Student: The target is the glycine cleavage system transcriptional repressor from Ferrimonas: MKTRTIVTVTGADRSGLLNLLAKLTRQLDGVWTASKVIHMGGQVAIMLDITLPDSNIKELQERFEAVHRLHCIFNDPPQEEEHNHTLALHVDADDRVGLIRDITNAIQEMDINITSFDSVRLAAADLGRTVFTASLELSAPSHIDARVLVKKIEDLEGNIRAEAA

The starting design is a 79-residue minibinder: SEIERIVEALLRRYSREELEEMVERLRSAKSPIELIVDAVRLARKAAGGKPVRGPDEAVISGEASREFFRVFERRVRAL

Predicted structure:
Amino acid sequence: MKTRTIVTVTGADRSGLLNLLAKLTRQLDGVWTASKVIHMGGQVAIMLDITLPDSNIKELQERFEAVHRLHCIFNDPPQEEEHNHTLALHVDADDRVGLIRDITNAIQEMDINITSFDSVRLAAADLGRTVFTASLELSAPSHIDARVLVKKIEDLEGNIRAEAA
Amino acid sequence: SEIERIVEALLRRYSREELEEMVERLRSAKSPIELIVDAVRLARKAAGGKPVRGPDEAVISGEASREFFRVFERRVRAL
């Protein structure tokens, strides 16, 4: 009767896009149970968790794909949802080659999934150096001790400061 | 100044004990880049946690980070 689909939408950013997609979804008795929107460099990426009548999925896809200059992908969600704990991790560091790789490897070694990674690089031009700063959202098994993760990250080379929240 | 705004935001958000720990971490910096990294971290915390441009730029130099430390240390001592 009702089913769940994950929709990914990309294209050039434009006024009223999110409202248009929401309107199309509502017209087909769909509800956004979750959404994430990213704007970068004049482009937009949207991920939507939509619940709607199964009979309307094909029409929803056709209407989304009819929107000019958008690319849409419809996926079935896994039958099971993860019930891991959410952790926030903030990192500030003297930037270097391989820093992101080392951070992500350390996290992966603990069986932790990264669900969001927001980062910027800031020039400390008077020193000829760059500061890396990032905010991560993590999905971790309940037995994971955030203090162990923080120590593991701070033990990496690069004057790294890490905090879990 | 922007440094003073950052310091005021930290004073409003954190306890005396937390502020004293922040000052000690800054004092323990062993190099100019280490001080800058810690100052950028605190500017982010003053702004509510997400990395944002603007507040970070106020402390993103050796000179600015030293001034930030001086102002912040003075204000925390006066609590």

How does it sit on the target?

Tutor: Every structure and binding effect here is a computed estimate, plausible but unmeasured. The binder's third helix lies across the target's strands. Binder P32, I33 and I36 gather around target L127, while binder V37 rests on target D92, A93 and D94, and V40 on target V131. Binder E34 and D38 form salt bridges with target R161, R41 and K45 with target E163, and R44 with target D92. Further along, binder D56 and I60 lean on target L122. This design is our template, meaning the best so far, on which each variant is built.

Student: If we make R25->D/P32->W, do we lose affinity?

Tutor: Yes, predicted affinity falls steeply. In the template, R25 sits near the like-charged target R161, and P32 rests against target L127. Aspartate might relieve the repulsion, while tryptophan needs far more room than proline. The variant has no reliable pose, however, and the two effects cannot be separated.

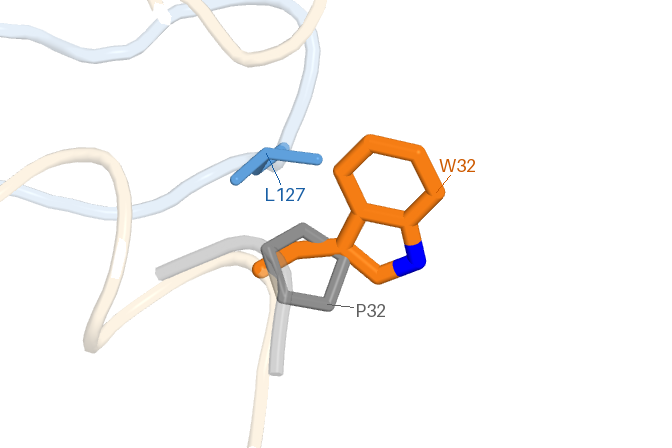
P32->W beside target L127, laid onto the template's pose, with the old side chain gray, the new one orange and target residues blue. These views use one predicted model apiece and draw its polar contacts as dashes; a bond that most other predictions lack is treated as absent in the text.

Student: Quick question: does E34->W/R53->E make the binder bind the target better?

Tutor: No, it is predicted to bind much worse, with no dependable placement. Binder R53 has no lasting target contact, but E34 pairs with target R161. Tryptophan cannot make that salt bridge, which is a plausible cause, although the charge reversal at 53 may also matter.

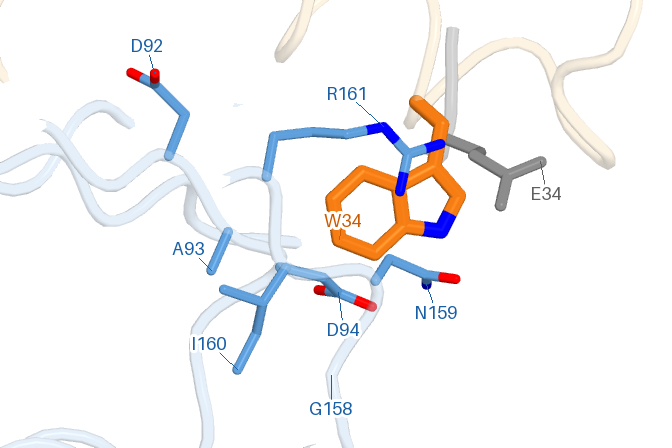
E34->W laid onto the template's pose, near target D92, D94, N159 and R161.

Student: Does P32->W/P51->S make this a better binder?

Tutor: No, a worse one, by prediction. P32 again gives up its fit against target L127, while P51, in a binder loop, only grazes target T133 and S135 to begin with. Where the new side chains would sit is uncertain, so neither takes the blame alone.

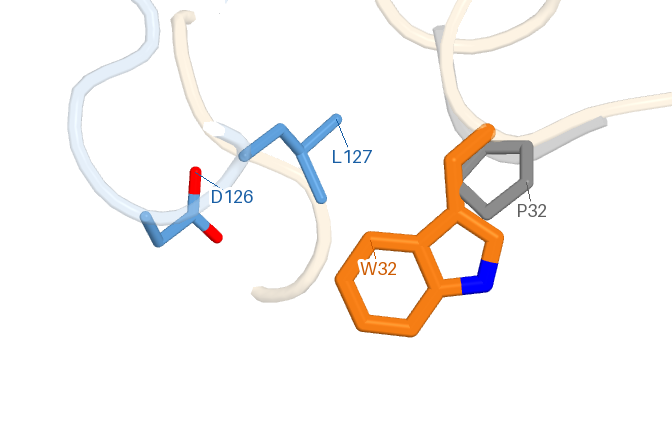
P32->W laid onto the template's pose, beside target D126 and L127.

Student: Does I33->L cost us anything in binding?

Tutor: Yes, modelled binding drops. Binder I33 nestles among target D94, L127 and R129. Leucine is the same size but branches further from the backbone, so shape may matter here. Without a trustworthy pose, that remains an inference.

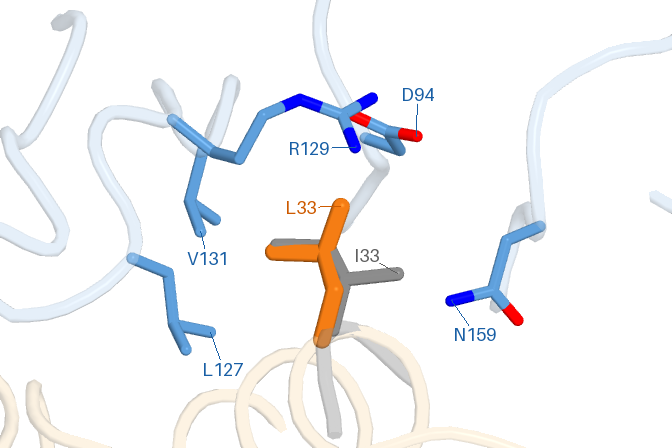
I33->L among target D94, L127, R129, V131 and N159.

Student: Assume I36->E were introduced. Is binding predicted to drop?

Tutor: Yes, it is predicted to drop sharply, and the binder finds no settled position. I36 lies against target L127. Glutamate would bring a charge to that hydrophobic contact, and shedding its water there without a compensating partner is probably expensive.

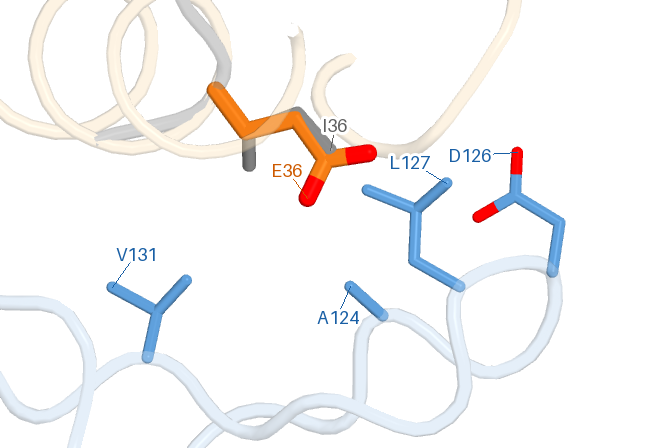
I36->E laid onto the template's pose, near target A124, D126, L127 and V131.

Student: If we make I36->Y/R41->Y, do we lose affinity?

Tutor: Yes, computed affinity falls. Binder I36 touches target L127, while R41 lies against target D92 and R161 and pairs with E163. The tyrosines remove that charge pair and add bulky rings to the contact helix. Either could hurt, and the pose is too uncertain to say which.

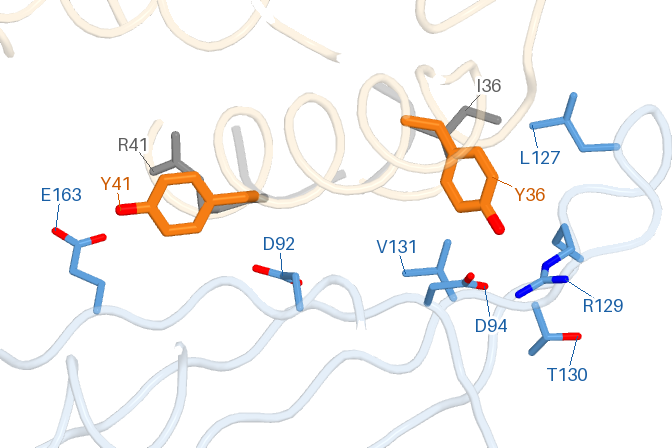
I36->Y/R41->Y with target D92, L127, R129, V131 and E163.

Student: Does I33->L/R44->Q make it bind the target better?

Tutor: No, predicted binding stays about the same, though the binder shifts. L33 meets target R129 and V131, leaving D94 and L127. Q44 loses the arginine's contact with target H90 and its bridge to D92. Binder I36 also leaves target L127, and V37 leaves target A93 and D94, while D38 approaches the like-charged target D92.

In return, binder R25 pairs with target E163 and V40 reaches target L122. This rearrangement may explain why I33->L is tolerated here but not alone. The template stays unchanged.

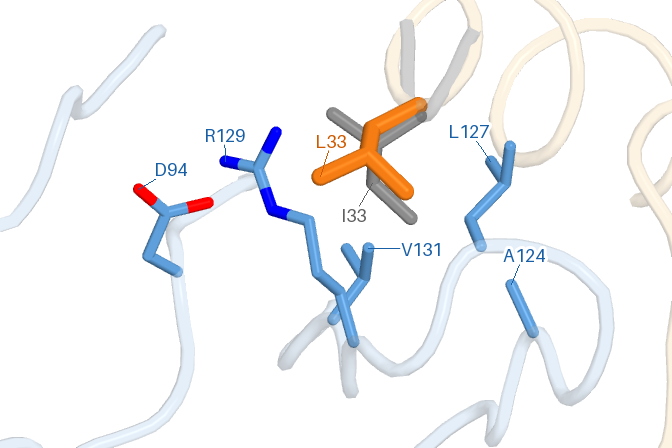
I33->L with the old binder laid onto the new pose, near target D94, L127, R129 and V131.

Student: Does P32->W/I60->M make this a better binder?

Tutor: No, the prediction is a much worse one. Binder P32 sits on target L127, and the loop residue I60 on target L122 and V131. Both hydrophobic contacts change shape at once, and no convincing arrangement emerges to show what the tryptophan or the flexible methionine does.

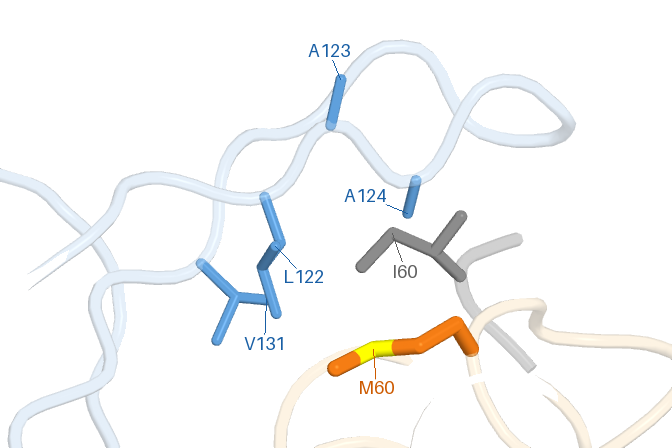
I60->M beside target L122, A123, A124 and V131.

Student: Does K45->Y cost us anything in binding?

Tutor: Yes, a great deal of predicted binding is lost. Binder K45 lies along target E163 and forms a salt bridge with it. The variant cannot be placed reliably, but exchanging a flexible positive side chain for a neutral ring presumably suits that acidic partner poorly.

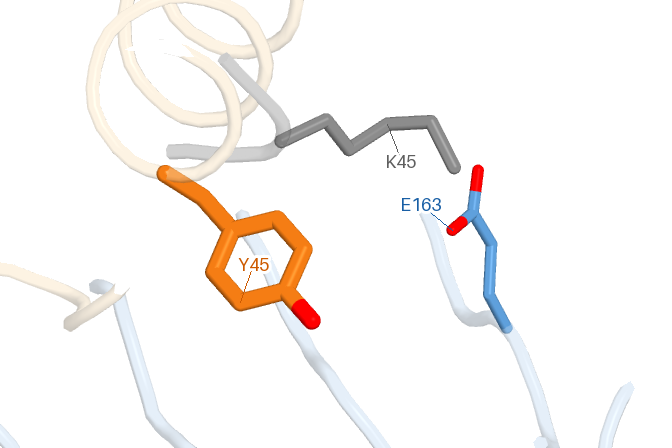
K45->Y laid onto the template's pose, beside target E163.

Student: Suppose we introduce R44->M/P51->Q. Is binding predicted to drop?

Tutor: Yes, it is predicted to drop, and the pose becomes uncertain. Binder R44 touches target H90 and makes a salt bridge to D92, which methionine cannot keep. Yet R44->Q also removes that bridge in a variant that holds level. Glutamine at 51, where proline skims target T133 and S135, may share the responsibility.

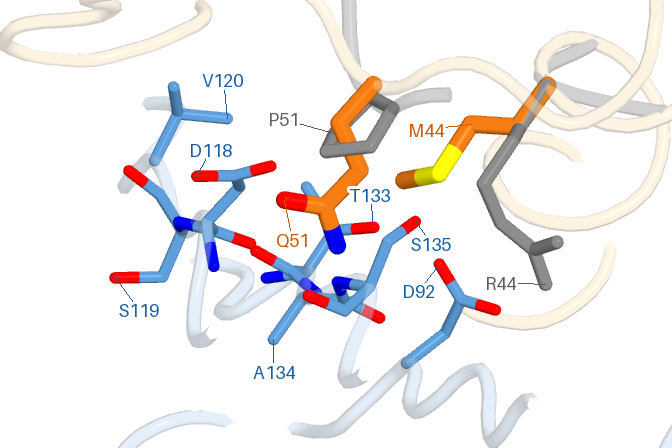
R44->M/P51->Q laid onto the template's pose, with target D92, D118, V120, T133 and S135.

Student: If we make S61->K, do we lose affinity?

Tutor: Yes, modelled affinity falls a long way. Binder S61, in the loop before the fifth helix, makes only glancing contact with target D126. Lysine might seem a natural partner for that aspartate, but the variant has no credible pose, and the contacts do not explain the loss. Perhaps the long side chain disturbs the loop, whose neighbor G62 makes a backbone hydrogen bond to target D126.

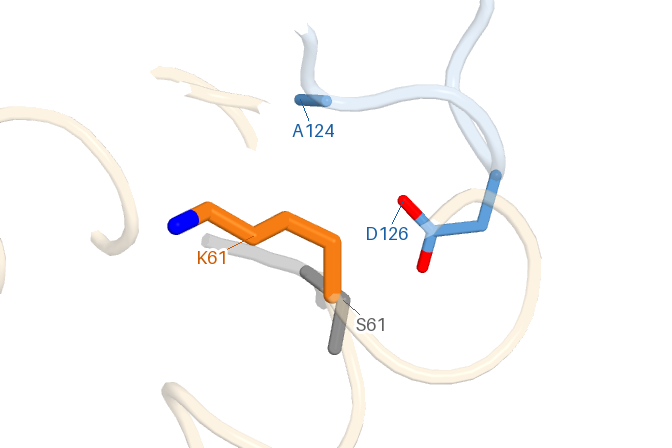
S61->K laid onto the template's pose, near target A124 and D126.

Student: Quick question: does I36->V/P51->I improve binding?

Tutor: Yes, predicted binding goes up. Where binder P51 hardly reaches the target, I51 settles onto target D118, V120, T133 and A134. The smaller V36 only brushes target A124, L127 and V131, where isoleucine rests fully on L127. Elsewhere, binder I60 adds target A123 and E63 makes a backbone hydrogen bond to target D126, while K45 fits less closely against target E163.

Isoleucine at 51 covering more of the strand surface is the likeliest reason, though neither mutation is tested alone. Both go into the new template.

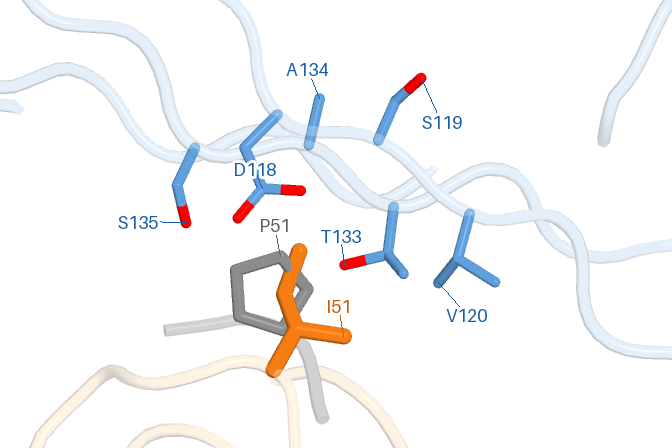
P51->I with target D118, V120, T133, A134 and S135.

Student: Does P32->W/D38->Y make this a better binder?

Tutor: No, it is expected to bind far worse than the new template, and has no clear pose. Binder D38 lies against target R161 in a salt bridge that tyrosine cannot form, and tryptophan may crowd target L127 where proline fits. Every variant containing P32->W fares poorly, although always with a second mutation.

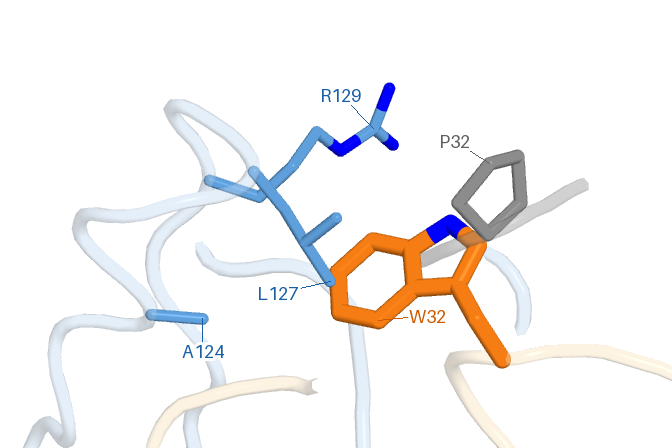
P32->W near target A124, L127 and R129.

Student: Does I60->A cost us anything in binding?

Tutor: No cost; computed binding holds. Binder I60 spreads from its loop over target L122, A123, A124 and V131, and alanine keeps only L122. Meanwhile binder V40 also reaches target L122, and G49 gains a backbone hydrogen bond to target H90, which may make up for the lost surface. With no clear gain, the template keeps isoleucine.

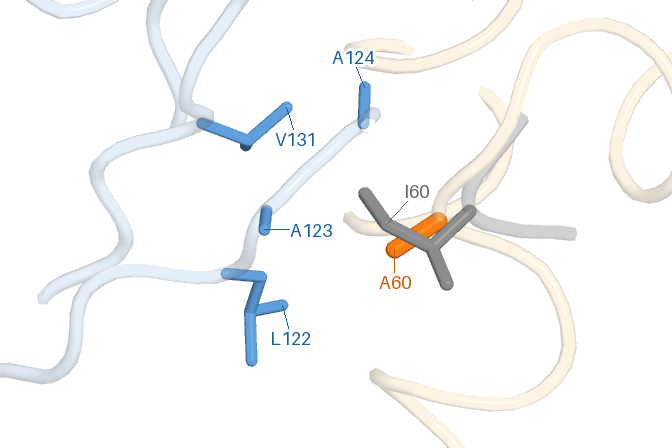
I60->A beside target L122, A123, A124 and V131.

Student: Assume S31->T/E34->D were introduced. Is binding predicted to drop?

Tutor: No, it is predicted to rise. Binder position 31, in a loop, has no lasting target contact as serine or threonine. At 34, glutamate rests on target N159 and pairs with R161. The shorter aspartate keeps that salt bridge, hydrogen bonds to N159 and adds a backbone hydrogen bond with R161. Target R161 also comes to lie against binder V37 in place of D38.

The same charge with a shorter reach seems to fit this polar spot better, though threonine could contribute indirectly. Both mutations join the template.

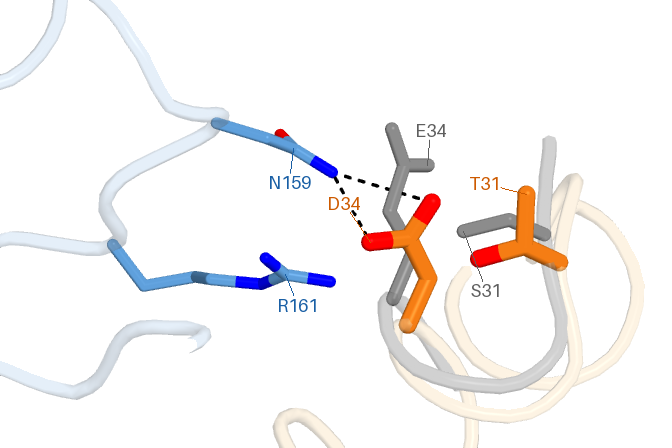
S31->T/E34->D with target N159 and R161.

Student: If we make V37->Q/I51->Y, do we lose affinity?

Tutor: Yes, expected affinity falls heavily. Binder V37, in the middle of the contact helix, touches target D92, A93, D94, V131 and R161. Glutamine keeps D92 and A93 and hydrogen bonds to D94 and the backbone of N159, but gives up V131 and R161. In the loop, I51 covers target D118, S119, V120 and A134, whereas tyrosine meets only V120. Binder V40 also loses target V131, and R41 no longer lies against target R161.

The new hydrogen bonds apparently cannot repay so much lost packing, though either mutation could be the main cause.

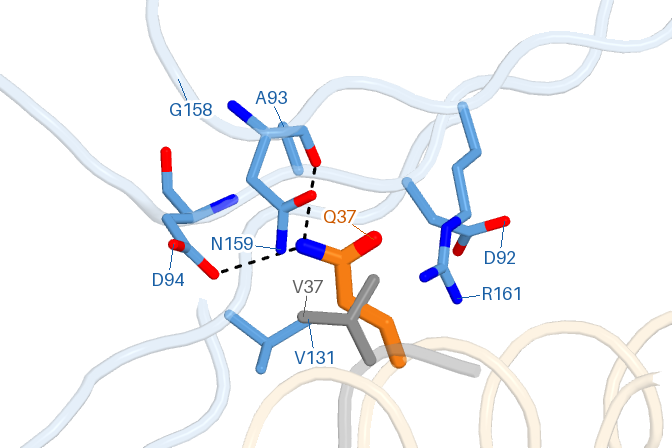
V37->Q among target D92, A93, D94, V131, N159 and R161.

Student: Does D56->L make the binder bind the target better?

Tutor: Yes, modelled binding goes up. Binder position 56, in the fourth helix, rests on target L122 before and after, but leucine offers that hydrophobic side chain a nonpolar partner in place of a charge, which probably explains the gain. Binder V40 also picks up target T133, and I51 reaches target S135. The template takes this mutation.

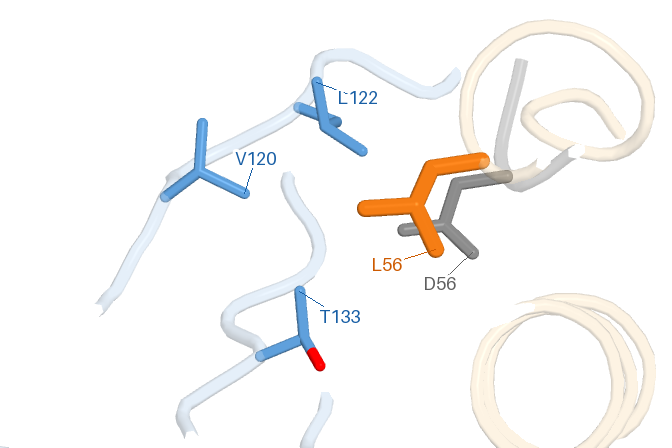
D56->L near target V120, L122 and T133.

Student: Which design comes out best overall?

Tutor: The one carrying S31->T/E34->D/I36->V/P51->I/D56->L. It is predicted to bind far better than the start, with a confidently modelled interface. Its sequence is: SEIERIVEALLRRYSREELEEMVERLRSAKTPIDLVVDAVRLARKAAGGKIVRGPLEAVISGEASREFFRVFERRVRAL

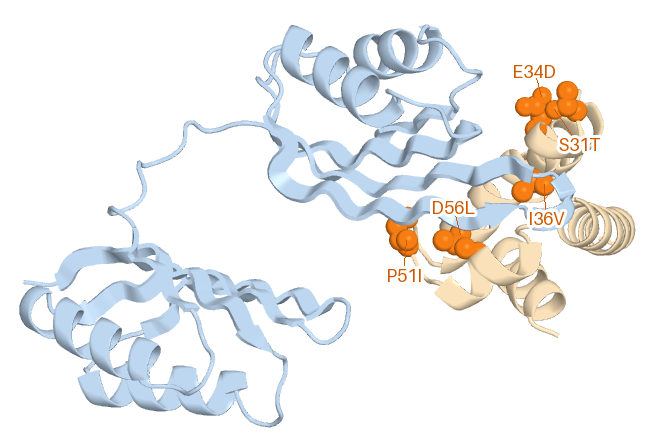
The whole final complex, with the target pale blue, the binder pale orange and the side chains that differ from the start as orange spheres.

Student: So what does this target want from a binder?

Tutor: The predictions favor a helix with compact nonpolar side chains, binder P32, I33, V36, V37 and V40, facing target L127, V131 and the stretch from D92 to D94. Beside them they favor matched charges: aspartates at binder 34 and 38 for target R161, and R41 and K45 for target E163. Binder R44 pairs with target D92, though one shifted pose manages without it.

Beyond that helix, they favor aliphatic side chains on the target's strands: isoleucine at binder 51 over target V120 and T133, and leucine at 56 on target L122, the only gain isolated to one mutation. Binder 60 accepts isoleucine or alanine, and G62 and E63 hold target D126 through backbone hydrogen bonds.

They disfavor glutamate at binder 36, lysine at 61 and leucine alone at 33. Every variant that brings a large aromatic ring to the interface is also predicted to bind worse, although only K45->Y shows that on its own.